# Side-chain replacements in a nanobody against an Hpt domain

The target is an Hpt domain-containing protein from Oscillospiraceae, possibly represented here by a single domain.

Target sequence: MTTEELYRQIGGDYADTLRRLGSSERIQRFLSLFLREDSCRALADALREGRAEDAFRVAHSLKGMCLNLGLRALGAAADTMTEALRGGRIPPAADALYAEVKRAYDQVEAGTALLDTPN

Starting nanobody: QVQLVESGGGLVQAGDSLRLSCAASGRDVSTFSMGWFRQAPGKERERVASIYGGSGGTDYADSVKGRFTISRDNAKRTLYLQMNTLKPEDTAVYYCAAIDLRLTEYWGQGTQVTVSS

Computed backbone of the complex, before any changes:
Amino acid sequence: MTTEELYRQIGGDYADTLRRLGSSERIQRFLSLFLREDSCRALADALREGRAEDAFRVAHSLKGMCLNLGLRALGAAADTMTEALRGGRIPPAADALYAEVKRAYDQVEAGTALLDTPN
Amino acid sequence: QVQLVESGGGLVQAGDSLRLSCAASGRDVSTFSMGWFRQAPGKERERVASIYGGSGGTDYADSVKGRFTISRDNAKRTLYLQMNTLKPEDTAVYYCAAIDLRLTEYWGQGTQVTVSS
């Protein structure tokens, strides 16, 4: 699967991301870096443990990376979570908001695992 | 703009410990993902350790797991690499690197670590 096909499947902004990052190889490199951060697990842990400031930091970082990687669905889910956490408390809707982040994150992770390795 | 300056390299014997420091200046780097890379003569640069800005998680190359520890002090804008049980194979130029949320990469000039048998 190509990087362009991945972005089509997940509804990402491939053209803008390619302009910003310069090549499909750099996009793959930054997707790999993004996944190594393991932000979705870190967010879940912070929410479960009631660590609202940490959850906000993780959600905000996730949102920022998604905007620059053209990951629209995951970025939108992360933005909603970020705004809900801005008040310094775990929101009542935390489980539902996390489920949307997890769903979108899993699509990116699964699709990235299917990318062709550059020669 | 961010500037990264490594220090703490040197010549040591196998089995010794060494701590590398990377001082960051220009901007607050507390939200940046940061890491240590190394390049031995005739080899490609390889990742050694990473510490992530959002999650705070750490990650290590298999060759250094259990021997090296990455850490950061955000108040001092300093990244550290504690290197224990050094081996001749760890001989390399060690580079500090950082990446912000806009995916801009910053690199230090490197510090030489030489481990003699």

The site is largely helical. It combines a hydrophobic patch (Phe30, Leu33, Met65, Leu69) with the charged Arg29, Arg36 and Glu37 and the small or polar Ser61, Gly64 and Asn68. The nanobody's CDR2 loop meets target Arg36 and Glu37, while CDR3 covers the patch and its borders. Numbering is sequential along each chain and follows no antibody scheme.

All structures and binding effects described here are computed, and however plausible, none has been measured. Each round modifies the template, meaning the best design so far, which at first is the starting nanobody. Replacements are always in the binder.

## Round 1: Tyr52Arg/Gly53Ala/Arg102Glu

In CDR2, Tyr52 rests against target Arg36 and Glu37, and Gly53 grazes Glu37 and Arg57. In CDR3, Arg102 just reaches target Asn68. The triple replacement scores far below the template and has no reliable binding geometry. Lost aromatic packing may contribute, but the three effects cannot be separated.

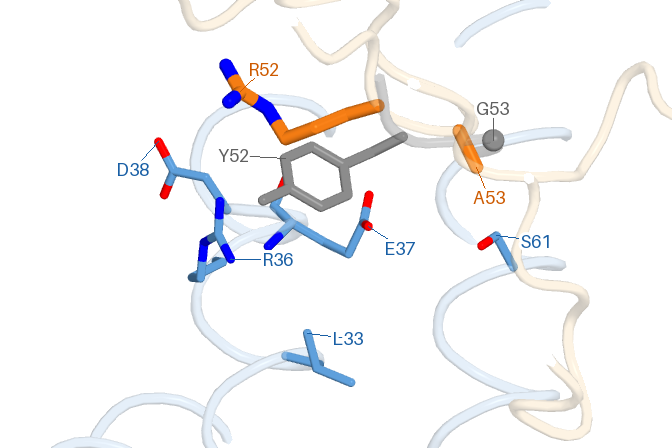
Tyr52Arg and Gly53Ala near target Arg36 and Glu37, with old side chains gray, new ones orange and target residues blue. In every panel, a dashed line is a polar contact in that particular model; the discussion ignores those that don't recur across predictions.

## Round 2: Gly54Ser

Gly54 of CDR2 makes a hydrogen bond from its backbone to target Glu37. Serine here is predicted to be damaging. The variant cannot be placed with confidence, perhaps because the turn needs the compactness or backbone freedom of glycine.

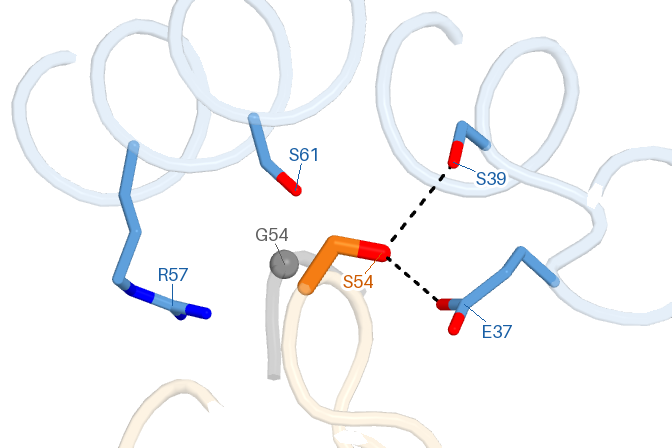
Gly54Ser with target Glu37, Ser39, Arg57 and Ser61.

## Round 3: Tyr52Asp

Aspartate replaces the CDR2 ring that lies against target Arg36 and Glu37. The modelled interaction gets much weaker, and no dependable arrangement emerges. Although a carboxylate could pair with Arg36, it probably sacrifices too much packing surface and may repel Glu37.

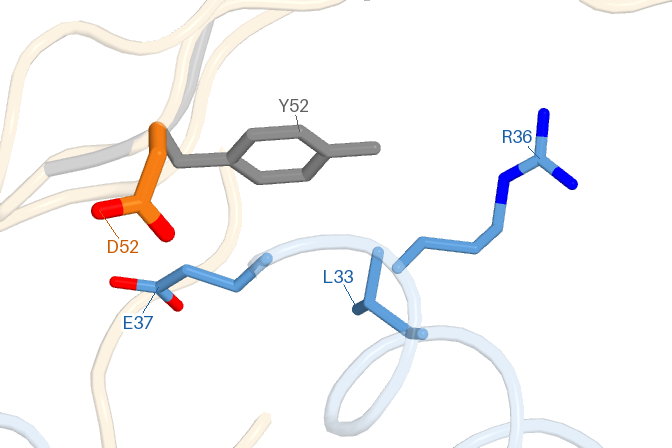
Tyr52Asp, overlaid on the template's pose, beside target Leu33, Arg36 and Glu37.

## Round 4: Tyr52Arg

The same tyrosine, on target Arg36 and Glu37, now gives way to a positive side chain. This variant scores far below the template, with its position unresolved. Since both charges fare badly, a neutral ring seems better suited to lying across adjacent residues of opposite charge.

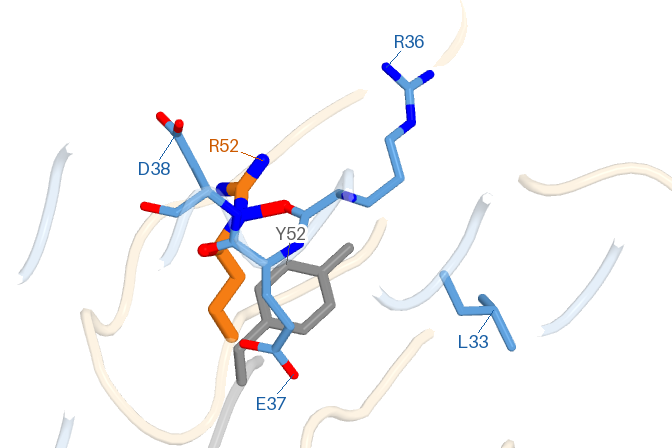
Tyr52Arg with target Leu33, Arg36, Glu37 and Asp38.

## Round 5: Ser33Met/Gly54Ala/Asp59Tyr

Ser33 of CDR1 brushes target Glu37, the Gly54 backbone bonds to that glutamate, and Asp59 of CDR2 forms a salt bridge with target Arg36. Together the replacements are predicted to be severely damaging. No trustworthy contacts are available, though removing the ion pair and crowding Glu37 are both possible causes.

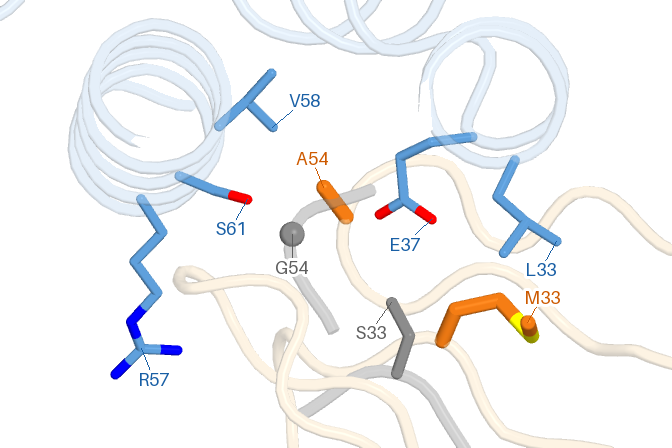
Gly54Ala and Ser33Met near target Leu33, Glu37, Arg57 and Ser61.

## Round 6: Ile99Leu/Leu101Ile/Arg102Val

In CDR3, Ile99 sits on target Phe30 and Leu33. Leu101 touches target Ser61 and bonds through its backbone to Asn68, which binder Arg102 skims. With all three replaced, the modelled interaction becomes far weaker and the docking uncertain. The first two changes preserve hydrophobicity but move a branch point, so shape may matter, although the lost arginine could also contribute.

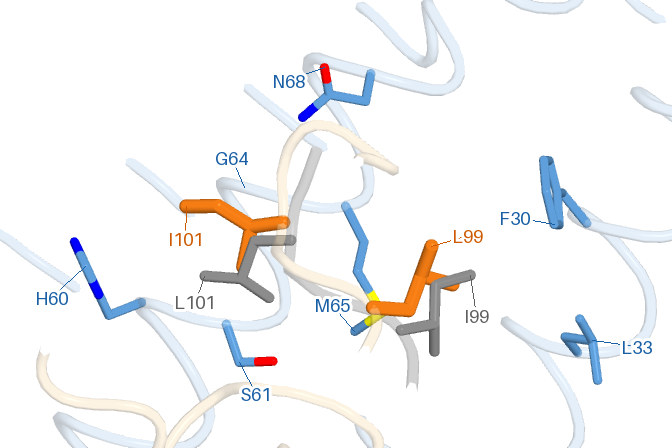
Leu101Ile and Ile99Leu among target Phe30, Leu33, Ser61 and Asn68.

## Round 7: Glu105Asn

Glu105 of CDR3 forms a salt bridge with target Arg29 and leans on Phe30. Asparagine scores far below the template and yields no convincing complex. Being shorter and neutral, it presumably cannot hold this edge of the starting interface.

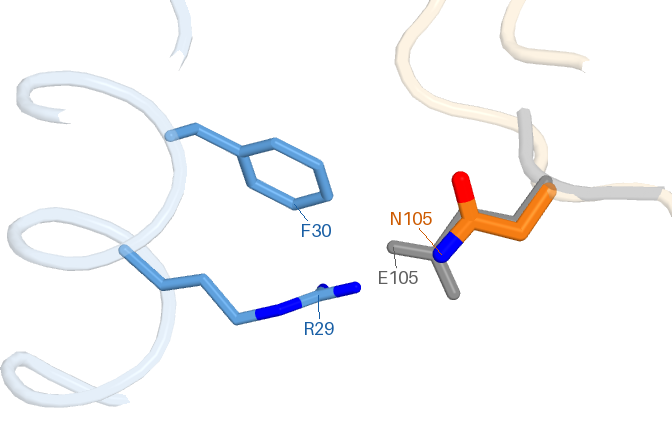
Glu105Asn, superimposed on the template's pose, with target Arg29 and Phe30.

## Round 8: Ser55Lys

Ser55 of CDR2 is hydrogen-bonded to target Glu37, with the backbones of both residues involved. Lysine is predicted to be highly damaging. The resulting geometry is uncertain, but a long, charged side chain may not fit where the loop runs so close to the target.

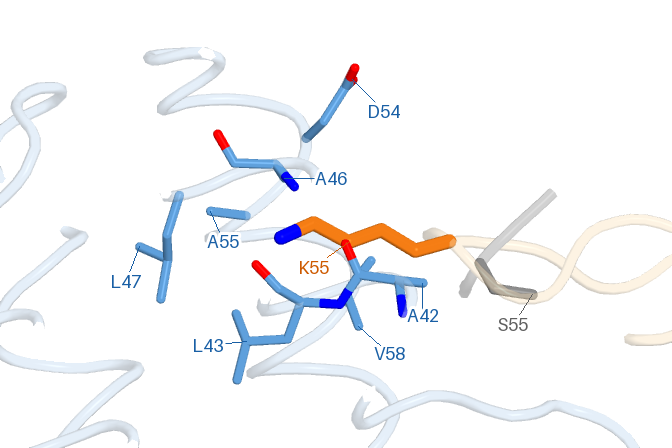
Ser55Lys, laid onto the template's pose, near target Ala42, Leu43, Ala46, Asp54 and Val58.

## Round 9: Ser55Ala/Asp59Glu/Leu101Phe

Ser55 bonds to target Glu37, Asp59 pairs with target Arg36, and Leu101 contacts target Ser61 and Asn68. The combination scores above the starting nanobody and becomes the template.

Ala55 makes a backbone-to-backbone hydrogen bond with target Glu37 and touches Asp38. Glu59 keeps the salt bridge and also packs along Arg36. Phe101 spreads over target His60, Ser61 and Gly64, without the former bond to Asn68.

Elsewhere, binder Ser33 gains a hydrogen bond to Glu37, Tyr52 reaches target Leu33, and framework Arg47 is no longer close to the like-charged Arg36. Binder Gly54 loses its bond to Glu37, and Glu105 its contact with Phe30. Broader packing may explain the gain, but this round cannot assign it to any one replacement.

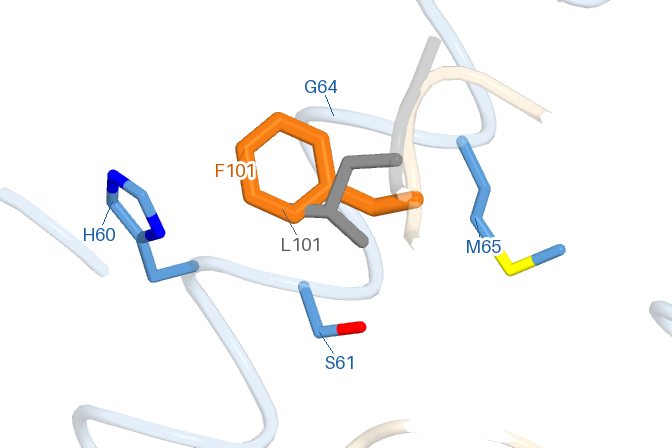
Leu101Phe against target His60, Ser61, Gly64 and Met65.

## Round 10: Glu59Asp

Glu59, which lies along target Arg36 and pairs with its charge, returns to aspartate. The modelled interaction gets weaker. Both the salt bridge and the packing persist, while binder Ala55 trades target Asp38 for Arg41 and Ala42, and binder Gly56 gains a backbone bond to Glu37. These contacts do not readily explain the loss, though glutamate's extra reach may let CDR2 sit more comfortably.

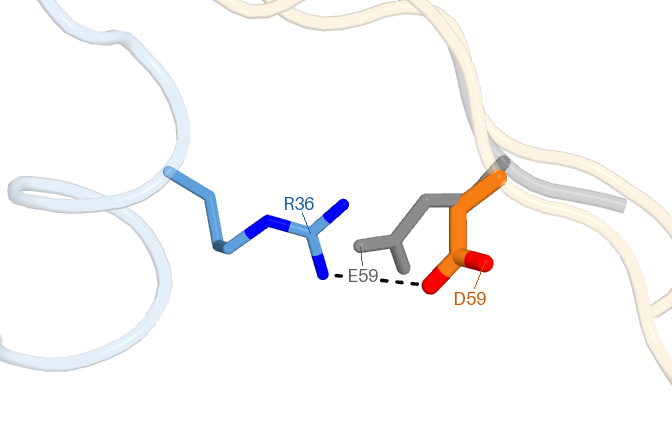
Glu59Asp beside target Arg36.

## Round 11: Leu103Phe

Leu103 of CDR3 nestles among target Leu21, Phe30, Asn68 and Leu69. Phenylalanine is predicted to be advantageous and joins the template. The ring gives up Leu21, keeps the other partners and adds target Leu33 and Met65, while binder Arg102 settles against Asn68. The larger nonpolar side chain probably fills the hydrophobic patch more completely.

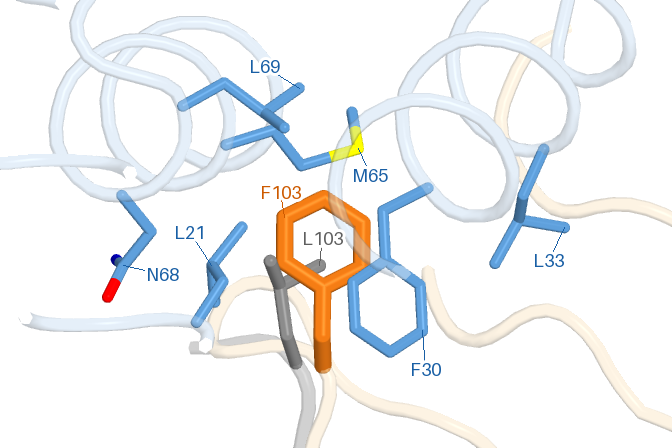
Leu103Phe among target Leu21, Phe30, Leu33, Met65, Asn68 and Leu69.

## Round 12: Phe101Leu/Arg102Ser/Phe103Asn

In the new template, Phe101 lies on target Gly64, Arg102 on Asn68, and Phe103 in the hydrophobic patch. Replacing all three makes the modelled interaction much weaker and leaves no credible binding mode. A polar amide is probably a poor match for the patch, although its effect is not isolated.

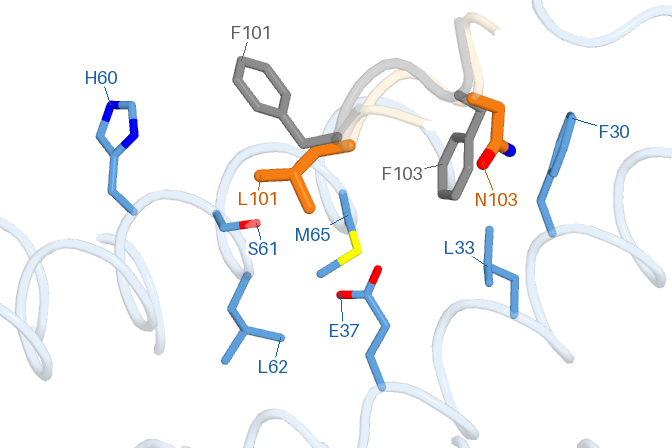
Phe103Asn and Phe101Leu, overlaid on the template's pose, with target Phe30, Leu33, Ser61 and Met65.

## Round 13: Glu59Asp/Phe101Leu/Arg102Asp

Glu59, Phe101 and Arg102 contact target Arg36, Gly64 and Asn68, respectively. The variant scores far below the template. Asp59 loses the salt bridge, and Asp102 only grazes target Leu21 and Asn68. Leu101 touches Ser61 and Gly64 and bonds through its backbone to Asn68. Binder Thr31 leaves target Arg57 and Ser61, and Tyr52 leaves Leu33, suggesting a loosening across all three loops.

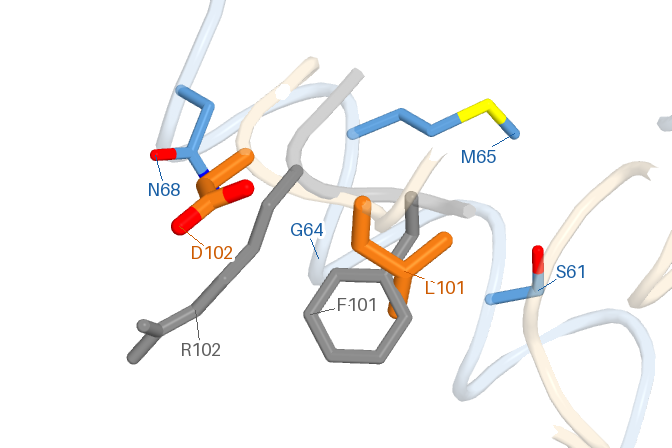
Phe101Leu and Arg102Asp near target Ser61, Gly64, Met65 and Asn68.

## Round 14: Phe101Leu

Only Phe101, the ring over target Gly64, is replaced. Leucine is predicted to be strongly damaging. It touches target Met65 and recovers the backbone bond to Asn68, and binder Glu105 pairs with Arg29. However, binder Thr31 loses Arg57 and Ser61, and Ala55 loses its backbone bond to Glu37. Glycine leaves a flat spot on a helix, and a ring lying there may help seat the other loops.

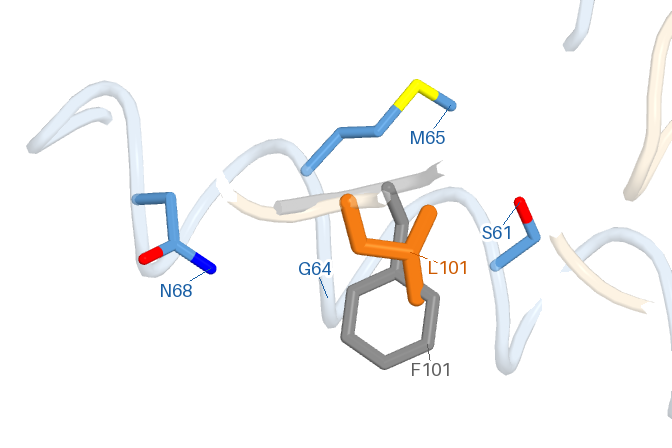
Phe101Leu with target Ser61, Gly64, Met65 and Asn68.

## Round 15: Gly53Leu/Glu59Ser/Ile99Leu

Gly53 has a glancing contact with target Glu37, Glu59 pairs with target Arg36, and Ile99 covers target Phe30 and Leu33. The modelled interaction is far weaker after these replacements, with no well-defined pose. Crowding in CDR2, the missing charge and altered branching in CDR3 could each play a part.

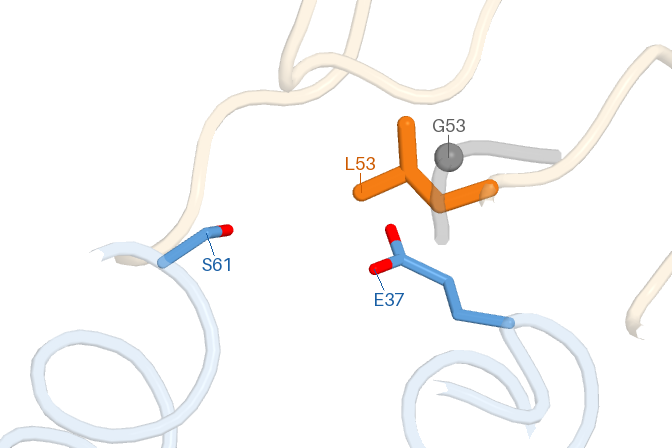
Gly53Leu, superimposed on the template's pose, near target Glu37 and Ser61.

## Round 16: Arg102Ser

Arg102, between the two CDR3 phenylalanines, rests on target Asn68. Serine is predicted to be tolerated, scoring about level with the template, which keeps its arginine. Ser102 hardly reaches Asn68, so neither that packing nor the positive charge seems important. The loss in round 12 therefore more likely comes from the flanking replacements.

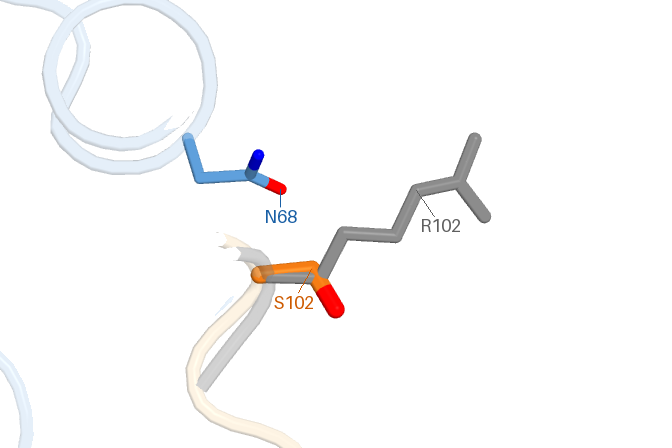
Arg102Ser beside target Asn68.

## Round 17: Ser33Gln/Phe103Trp/Glu105Ser

Ser33 hydrogen-bonds to target Glu37, Phe103 occupies the hydrophobic patch, and Glu105 has no lasting target contact in this template. The set is predicted to be very damaging, and its placement is unreliable. Glutamine or tryptophan may be too large for the available space, but no single cause can be identified.

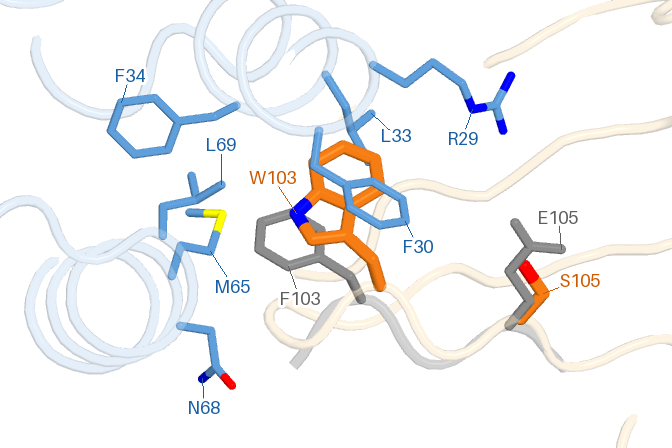
Phe103Trp and Glu105Ser, laid onto the template's pose, with target Arg29, Phe30, Leu33, Met65 and Leu69.

## Round 18: Ser33Asn/Gly54Leu/Ile99Leu

Ser33 bonds to target Glu37, Gly54 skims target Glu37, Ser39 and Ala42, and Ile99 rests on target Phe30 and Leu33. This combination scores far below the template. Asn33 still bonds to Glu37 and packs against it, and Leu54 reaches target Asp54 and Val58, but Leu99 retains only a faint contact with Leu33. Binder Tyr52 loses Leu33 and Glu37, and binder Ala55 its backbone bond. Added bulk may displace CDR2, with poorer CDR3 packing compounding the cost.

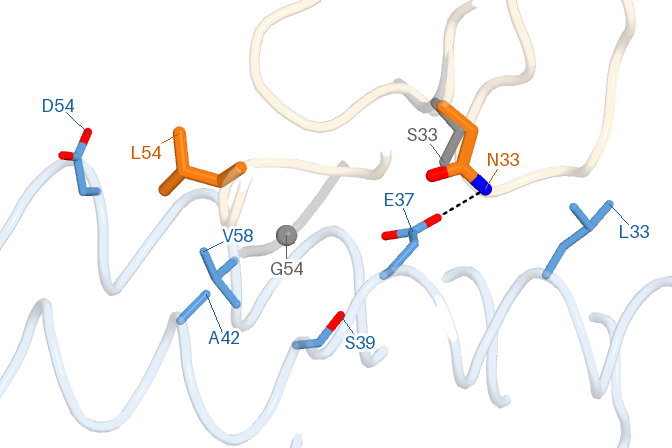
Gly54Leu and Ser33Asn near target Leu33, Glu37, Asp54 and Val58.

## Round 19: Phe103Tyr

Tyrosine adds a hydroxyl to the ring that contacts target Phe30, Leu33, Met65, Asn68 and Leu69. The modelled interaction gets weaker, so phenylalanine stays. The ring keeps the same neighbours, and binder Glu105 gains a salt bridge with target Arg29, so contacts alone do not account for the result. A likely cost is stripping water from the hydroxyl in mostly nonpolar surroundings.

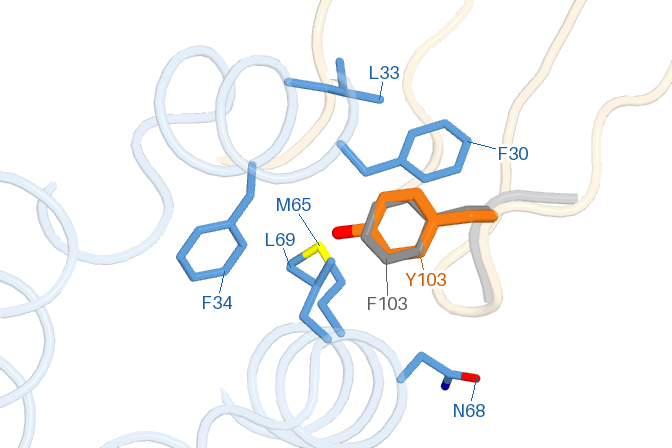
Phe103Tyr among target Phe30, Leu33, Phe34, Met65, Asn68 and Leu69.

## The design with Ser55Ala/Asp59Glu/Leu101Phe/Leu103Phe

The best design carries the replacements of rounds 9 and 11. It scores far above the starting nanobody, and its interface is predicted with moderate confidence.

Final nanobody: QVQLVESGGGLVQAGDSLRLSCAASGRDVSTFSMGWFRQAPGKERERVASIYGGAGGTEYADSVKGRFTISRDNAKRTLYLQMNTLKPEDTAVYYCAAIDFRFTEYWGQGTQVTVSS

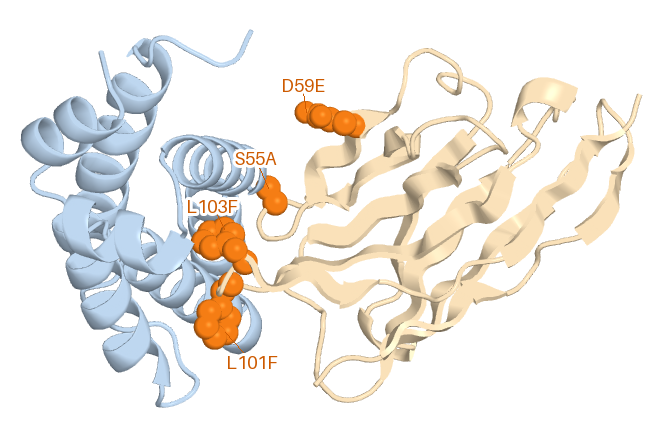
The whole final complex, with the target pale blue, the binder pale orange and side chains that differ from the start as orange spheres.

## What the target asks of a binder

The predictions favor two phenylalanines in CDR3. At binder position 101, a ring over target Gly64 does much better than leucine. At 103, phenylalanine suits the hydrophobic patch better than the smaller leucine or the more polar tyrosine. Ile99 covers the same patch and seems worth keeping, although it is replaced only in combinations. Position 102 accepts either arginine or serine.

Around target Arg36 and Glu37, the predictions favor tyrosine at binder position 52, glutamate over aspartate at 59, and a compact turn of Gly53, Gly54 and Ala55, with Ser33 supplying a hydrogen bond. The individual contributions of Ser33, Gly53 and Ala55 remain untested.

The changes to avoid, on this computed evidence, are a charge of either sign at 52, added bulk in the CDR2 turn and polar groups at 103. Removing Glu105 also calls for caution, since it matters in the starting design even though it has no steady partner in the final one.